The target is a winged helix-turn-helix transcriptional regulator from Sphingomonadaceae, or possibly one domain of it. The site is mostly helical, combining an early stretch of the chain with the helices near its C-terminal end. The binder is a 77-residue minibinder that meets this surface with two helices and the loop between them. All structures and binding outcomes here come from computation, and none has been measured.

Target sequence: MTAALPSQAVFDAIADPVRRDILAALTERPAGVEEIAARFPISRPAVSRHLKLLLRAGLVARRESGRNNIYRIETAPLEAVRTWMNDIWQGRLALLKRIAEGDS

Starting binder sequence: EEKKEDKKGETKEEKKEKKKKKKKRKKEAVKLFEELRKEQEALMPLMPFLSKILGDDSDKSWDNDMKKAEKYVKKLA

Modelled complex:
């Protein structure tokens, strides 16, 4: 089957380099707002806003642990982006090959 | 002026038309190659990120594909 079209929310979320850095940090281990804020030169409210956007895009999942929320990365939407990009790319490469070889 | 048919079965007009079609194919191929290059440039910050997160070599694969694309365009030169 062709790859599902990734949502615009996913593309919007990963366009920001700060959110990409947060996602990369979460691949190391799940983390809460305090831990993430300690790693980046951004405020706790800014981290919370980024995590809210990532949560709505489906790029993180949230779990309650006592009084804190712990976030972990969800890679499935990113796998969809990669697959979609590769499918378009390979299709255009195949078309270029056909043009170069003189196929009608 | 021209013979009805040359020994190879191609007239001067047929050779001219074939050359026009090849030139059109080259123009088409160059345009598509430029589009591919622009897409690679636009996605430059995302490809290393996706490769890092997903643990694959997607950015190397695309670079190899661009080498193939350039080779196809050069065949029309």
């Amino acid at each position: 089957m062709t790859a599902a079209l990734p949502s615009q929310a996913v593309f919007d979320a990963i366009a920001d380099p700060v959110r990409r850095d947060i996602l990369a940090a979460l691949t190391e281990r799940p983390a809460g707002v305090e831990e993430i804020a300690a790693r980046f030169p951004i405020s706790r409210p800014a981290v919370s806003r980024h995590l809210k956007l990532l949560l709505r895009a489906g790029l993180v999942a949230r779990r309650e642990s006592g009084r804190n929320n712990i976030y972990r990365i969800e890679t499935a939407p990113l796998e969809a982006v990669r697959t979609w990009m590769n499918d378009i790319w390979q299709g255009r490469l195949a078309l270029l090959k056909r043009i170069a070889e003189g196929d009608s | 002026e021209e013979k009805k048919e040359d020994k190879k079965g191609e007239t001067k007009e047929e050779k001219k038309e074939k050359k026009k079609k090849k030139k059109k194919r080259k123009k088409e191929a160059v345009k598509l190659f430029e589009e591919l290059r622009k897409e690679q440039e636009a996605l430059m910050p995302l490809m290393p990120f996706l490769s890092k997160i997903l643990g694959d070599d997607s950015d190397k694969s695309w670079d190899n594909d661009m080498k193939k694309a350039e080779k196809y365009v050069k065949k029309l030169a």

Mutations are always in the binder. Each variant is built on and compared with the current lead, the best design so far, which at first is the starting binder.

We begin with Met47Leu, in the first helix, where the methionine rests against target Met85. Predicted affinity is higher, and this variant becomes the current lead. Leucine keeps that contact, while binder Leu46 also reaches Met85 and binder Glu35 forms a salt bridge with target Arg92. The less flexible leucine may help settle its neighbors against the target.

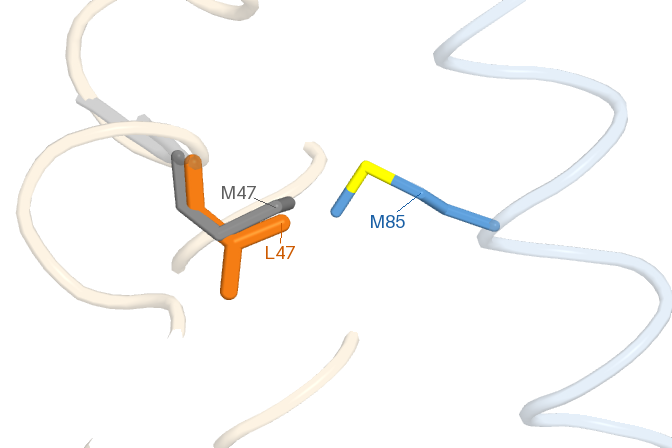
Met47Leu beside target Met85, with the old side chain in gray, the new one in orange and target residues in blue. Only one of the repeated predictions is pictured each time, with dashes for its possible hydrogen bonds; only those that persist from model to model count as bonds in the text.

Ala29Ile + Tyr72Gln alters both helices. Ala29 only grazes target Leu96 and Ile99, and Tyr72 lies against target Lys97. The calculation disfavors the pair. Isoleucine gains contact with target Ile99 and Ala100, but glutamine hardly reaches the target, and binder Val73 leaves target Leu96. Losing the aromatic ring may cost more than isoleucine adds.

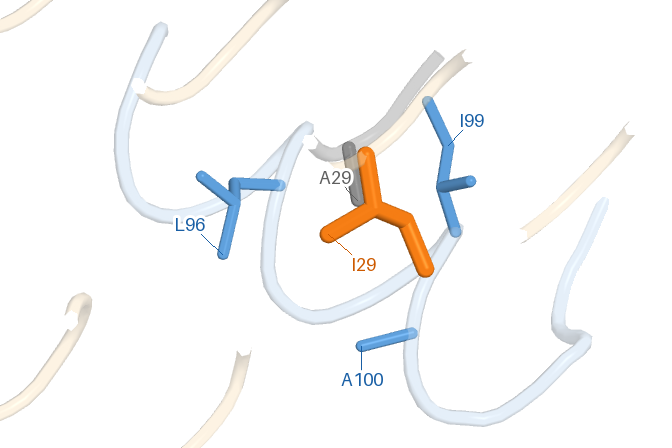
Ala29Ile with target Leu96, Ile99 and Ala100.

In Leu47Phe + Ile53Val, the leucine touches target Met85, while the isoleucine nestles among target Leu23, Ala24, Thr27, Ile73 and Leu78. The combination is expected to reduce affinity. Phenylalanine still meets Met85, but valine retains only Ala24 and Thr27. One methyl group shorter, it probably underfills this hydrophobic patch, although the phenylalanine could share the blame.

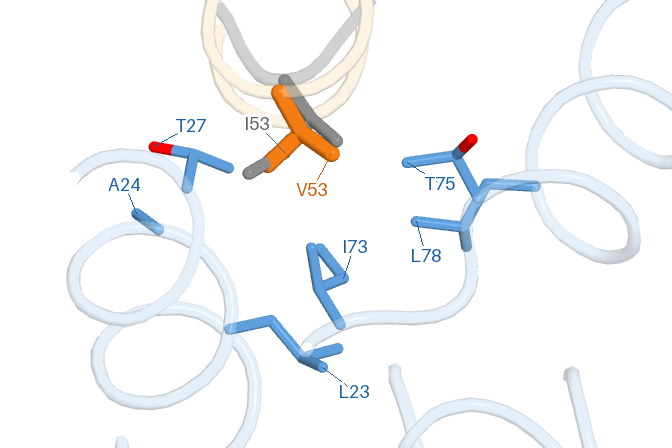
Ile53Val with target Leu23, Ala24, Thr27, Ile73 and Leu78.

Next comes Phe49Glu + Asp56Gln. Phe49 sits among target Ile14, Arg20, Leu23 and Leu78, and Asp56, in the loop, forms a salt bridge with target Arg82. Predicted affinity is much lower. Glutamate keeps only the Arg20 contact and brings its negative charge close to target Asp21, while glutamine trades the salt bridge for a hydrogen bond. Lost hydrophobic contact, repulsion and weaker charge pairing could all contribute.

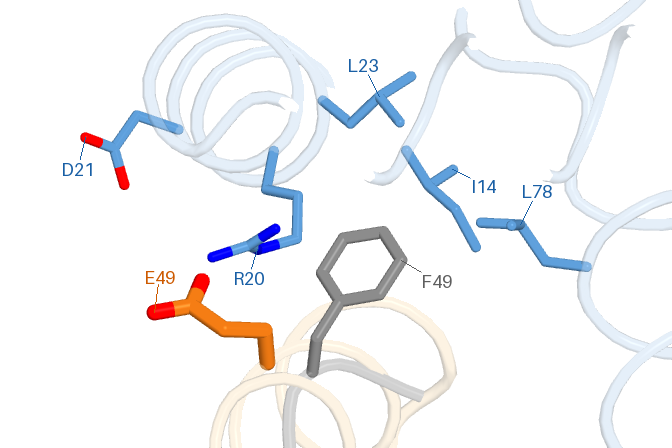
Phe49Glu with target Ile14, Arg20, Asp21, Leu23 and Leu78.

Leu43Val shortens another side chain that touches target Met85. Predicted affinity is essentially unchanged, and the current lead stays. Valine still reaches the methionine, which suggests that a somewhat smaller hydrophobic group suffices here.

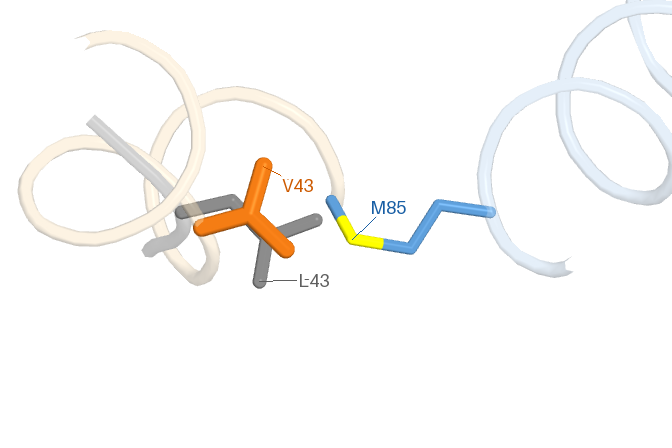
Leu43Val beside target Met85.

Leu43Ala + Phe49Arg trims that same Met85 contact and replaces the ring lying between target Ile14, Leu23 and Leu78. This variant is disfavored by the calculation. Alanine scarcely reaches Met85, and binder Leu46 and Leu50 lose it too. Arginine gives up the three hydrophobic partners and sits near the like charge of target Arg20. With Asp21 and Arg20 side by side, this part of the target seems awkward for either charge.

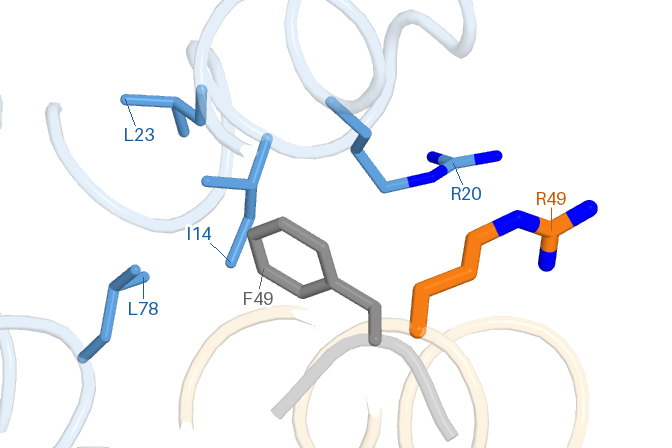
Phe49Arg with target Ile14, Arg20, Leu23 and Leu78.

Glu39Asn + Phe49Trp changes a glutamate that pairs with target Arg92 and enlarges the ring in the patch around target Leu23. Predicted affinity is lower. Tryptophan keeps all of phenylalanine's partners and adds a hydrogen bond to the backbone of target Arg20, though binder Ile53 loses target Leu78. Asparagine only brushes target Trp89 and Arg92. Giving up a salt bridge with nothing in its place is a plausible cause, but the pair cannot separate the two effects.

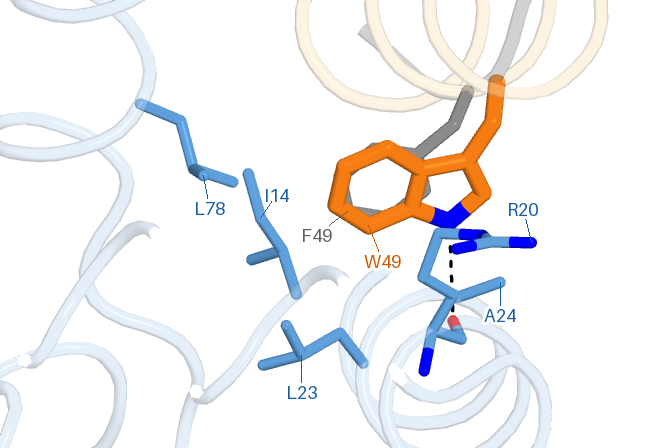
Phe49Trp with target Ile14, Arg20, Leu23, Ala24 and Leu78.

Glu28Lys reverses the charge of a residue that leans on target Ile99. The calculation is indifferent, so the mutation is not kept. Lysine makes only a glancing contact with Ile99, and binder Phe33 picks up target Leu96. The sign of the charge here appears to matter little.

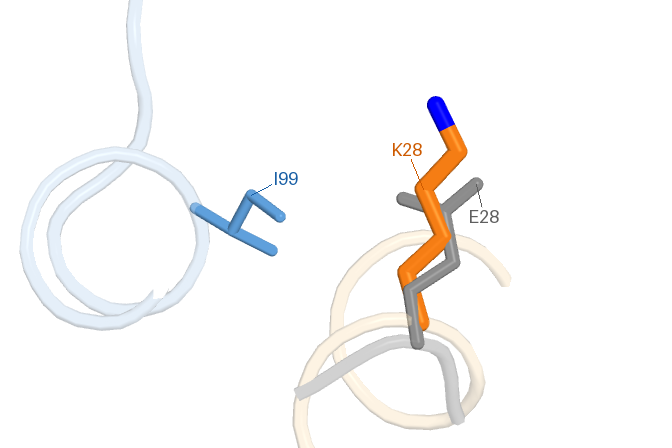
Glu28Lys beside target Ile99.

In Arg25His + Leu43Gly, the arginine donates a hydrogen bond to the backbone of target Ile99, and the leucine touches target Met85. Together the mutations are expected to reduce affinity. Both new residues nearly lose touch with their partners. Histidine is probably too short to make the hydrogen bond, and glycine both removes a hydrophobic side chain and tends to destabilize helices.

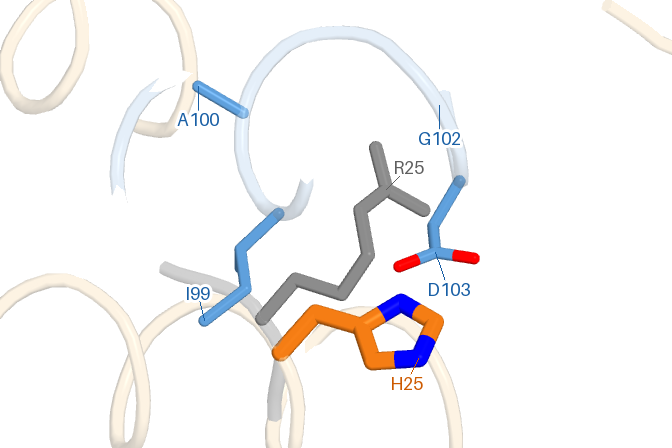
Arg25His with target Ile99, Ala100, Gly102 and Asp103.

Leu32Asp + Pro45Asp introduces two acids. Leu32 lies against target Leu95 and Leu96, whereas Pro45 is at the fringe of target Arg20. Predicted affinity falls. Neither aspartate forms a salt bridge: Asp32 merely skims target Arg92, and Asp45 stays marginal. Binder Arg25 and Glu28 also lose their hold on target Ile99. A charged group is likely a poor replacement opposite two leucines.

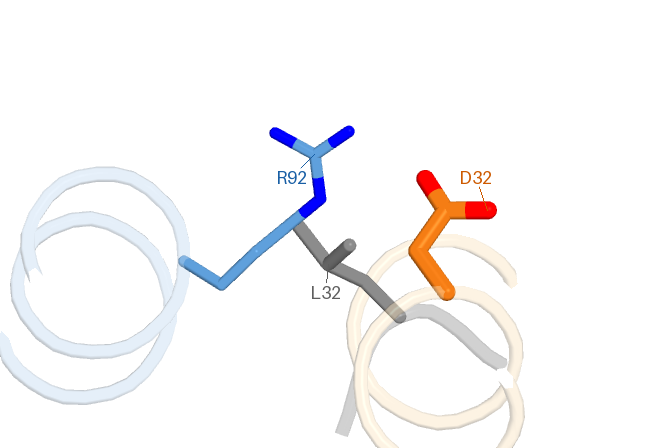
Leu32Asp near target Arg92, with the old binder superimposed on the new pose.

Leu32Val + Leu43Phe shrinks the residue facing target Leu95 and Leu96 and enlarges one facing target Met85. The calculation favors this variant, and both mutations enter the current lead. Valine keeps both leucines and also touches target Arg92, while phenylalanine spans target Met85 and Trp84. Binder Phe33 and Tyr72 gain target Leu96, and binder Leu36 gains target Leu93. The broader hydrophobic fit probably helps, though neither mutation can be credited alone.

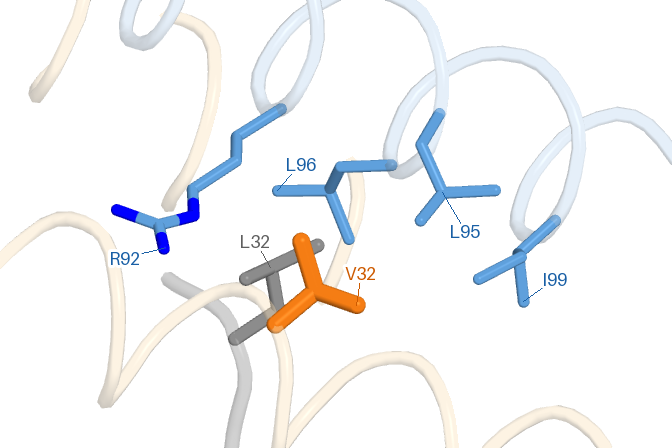
Leu32Val with target Arg92, Leu95, Leu96 and Ile99.

Asp65Glu lengthens an acidic side chain in the second helix by one methylene group. The aspartate hydrogen-bonds to target Trp89 and Gln90 and rests against Trp89 and Leu93. Predicted affinity is far lower. Glutamate still touches Trp89 and Leu93 but makes neither hydrogen bond. Since the charge is the same, the likely issue is geometry: the longer chain no longer places its carboxylate where the donors can use it.

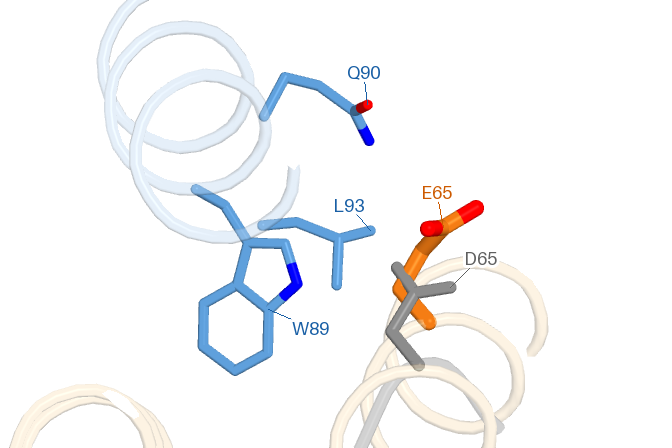
Asp65Glu with target Trp89, Gln90 and Leu93.

Trp62Leu + Tyr72Gln replaces two aromatics in the second helix. Trp62 covers target Met85 and Trp89, and Tyr72 now lies across target Leu96, Lys97 and Ala100. The pair is expected to reduce affinity. Leucine retains only Trp89 and glutamine only Lys97, so the smaller side chains seem to leave hydrophobic surface uncovered. Both variants containing Tyr72Gln have been disfavored, although each carries a second change.

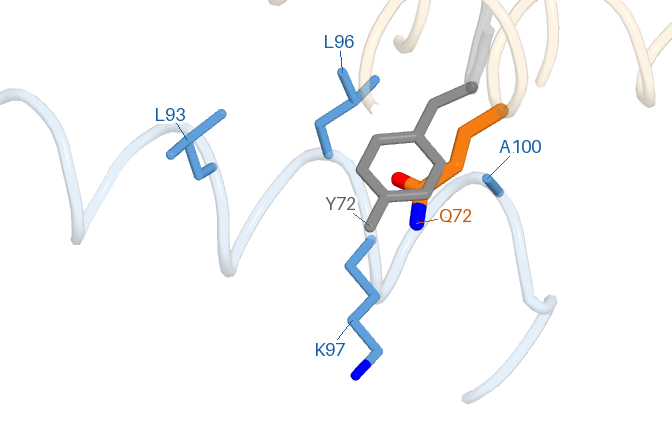
Tyr72Gln with target Leu93, Leu96, Lys97 and Ala100.

In Glu39Ile + Leu76Phe, the glutamate has its salt bridge to target Arg92, and the leucine touches target Ala100. Predicted affinity is higher, making this the current lead. Isoleucine abandons the salt bridge but settles against target Ile88 and Trp89, and phenylalanine reaches target Ile99 as well as Ala100. Either may drive the gain. Unlike the earlier asparagine, isoleucine offers hydrophobic contact in exchange for the lost charge, which may explain why the two variants differ.

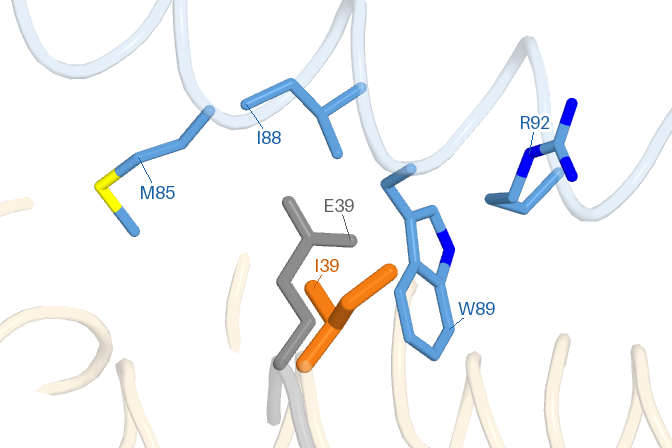
Glu39Ile with target Met85, Ile88, Trp89 and Arg92.

Lys22Arg + Phe49Trp changes a lysine with no persistent target contact, along with the ring among target Ile14, Arg20, Leu23 and Leu78. Predicted affinity is about the same, and neither mutation is kept. Arginine finds no stable partner either. Tryptophan again hydrogen-bonds to the backbone of target Arg20, and binder Ile53 again loses target Leu78, so gain and loss may cancel.

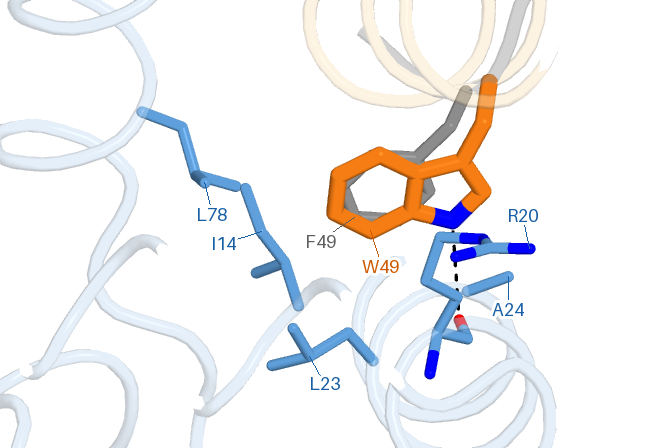
Phe49Trp among target Ile14, Arg20, Leu23, Ala24 and Leu78.

Ala42Leu + Phe49Trp pairs the same ring enlargement with a change at an alanine that has no lasting contact with the target. The calculation shows no real preference, and the current lead stands. Leucine likewise stays unengaged, and tryptophan makes the same trade as before. Tryptophan thus looks tolerated at position 49, which points toward Glu39Asn as the liability in the earlier pair.

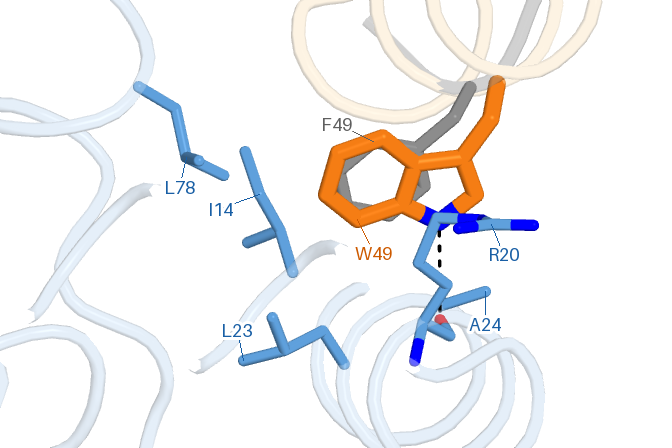
Phe49Trp and its target neighbors Ile14, Arg20, Leu23, Ala24 and Leu78.

The best design overall carries Leu32Val + Glu39Ile + Leu43Phe + Met47Leu + Leu76Phe. Its predicted affinity is far higher than that of the starting binder, and its interface is modelled with confidence.

Final binder sequence: EEKKEDKKGETKEEKKEKKKKKKKRKKEAVKVFEELRKIQEAFMPLLPFLSKILGDDSDKSWDNDMKKAEKYVKKFA

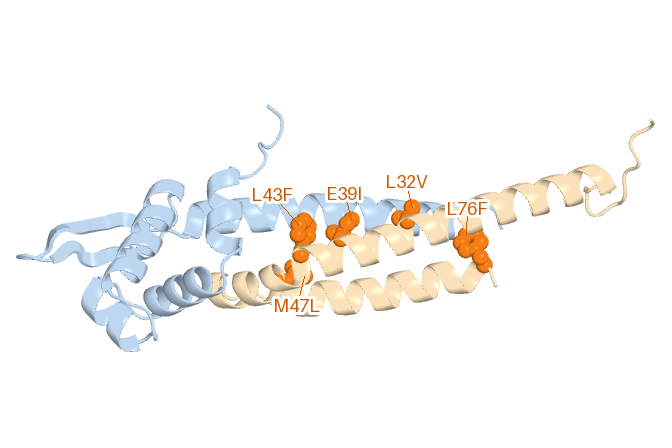
The whole final complex, with the target in pale blue, the binder in pale orange and side chains that differ from the start as orange spheres.

For this target, the predictions favor broad hydrophobic coverage with a few well-placed polar groups. Around target Trp84, Met85, Ile88 and Trp89, they favor binder Ile39, Phe43, Leu47 and Trp62. Along target Leu95 to Ala100, they favor valine at binder position 32 and aromatic rings at 72 and 76. The patch around target Leu23 and Leu78 suits an aromatic at 49 and isoleucine at 53. Many of these preferences rest on paired mutations and are correspondingly tentative.

The clearest polar preference is for binder Asp65, whose short side chain hydrogen-bonds to target Trp89. The best design also keeps binder Arg25 on the backbone of target Ile99, and salt bridges from binder Glu35 to target Arg92 and from binder Asp56 to target Arg82. The predictions argue against charges at binder positions 32 and 49, alanine or glycine at 43, asparagine at 39, smaller side chains at 53, 62 and 72, and lengthening Asp65 by even one carbon.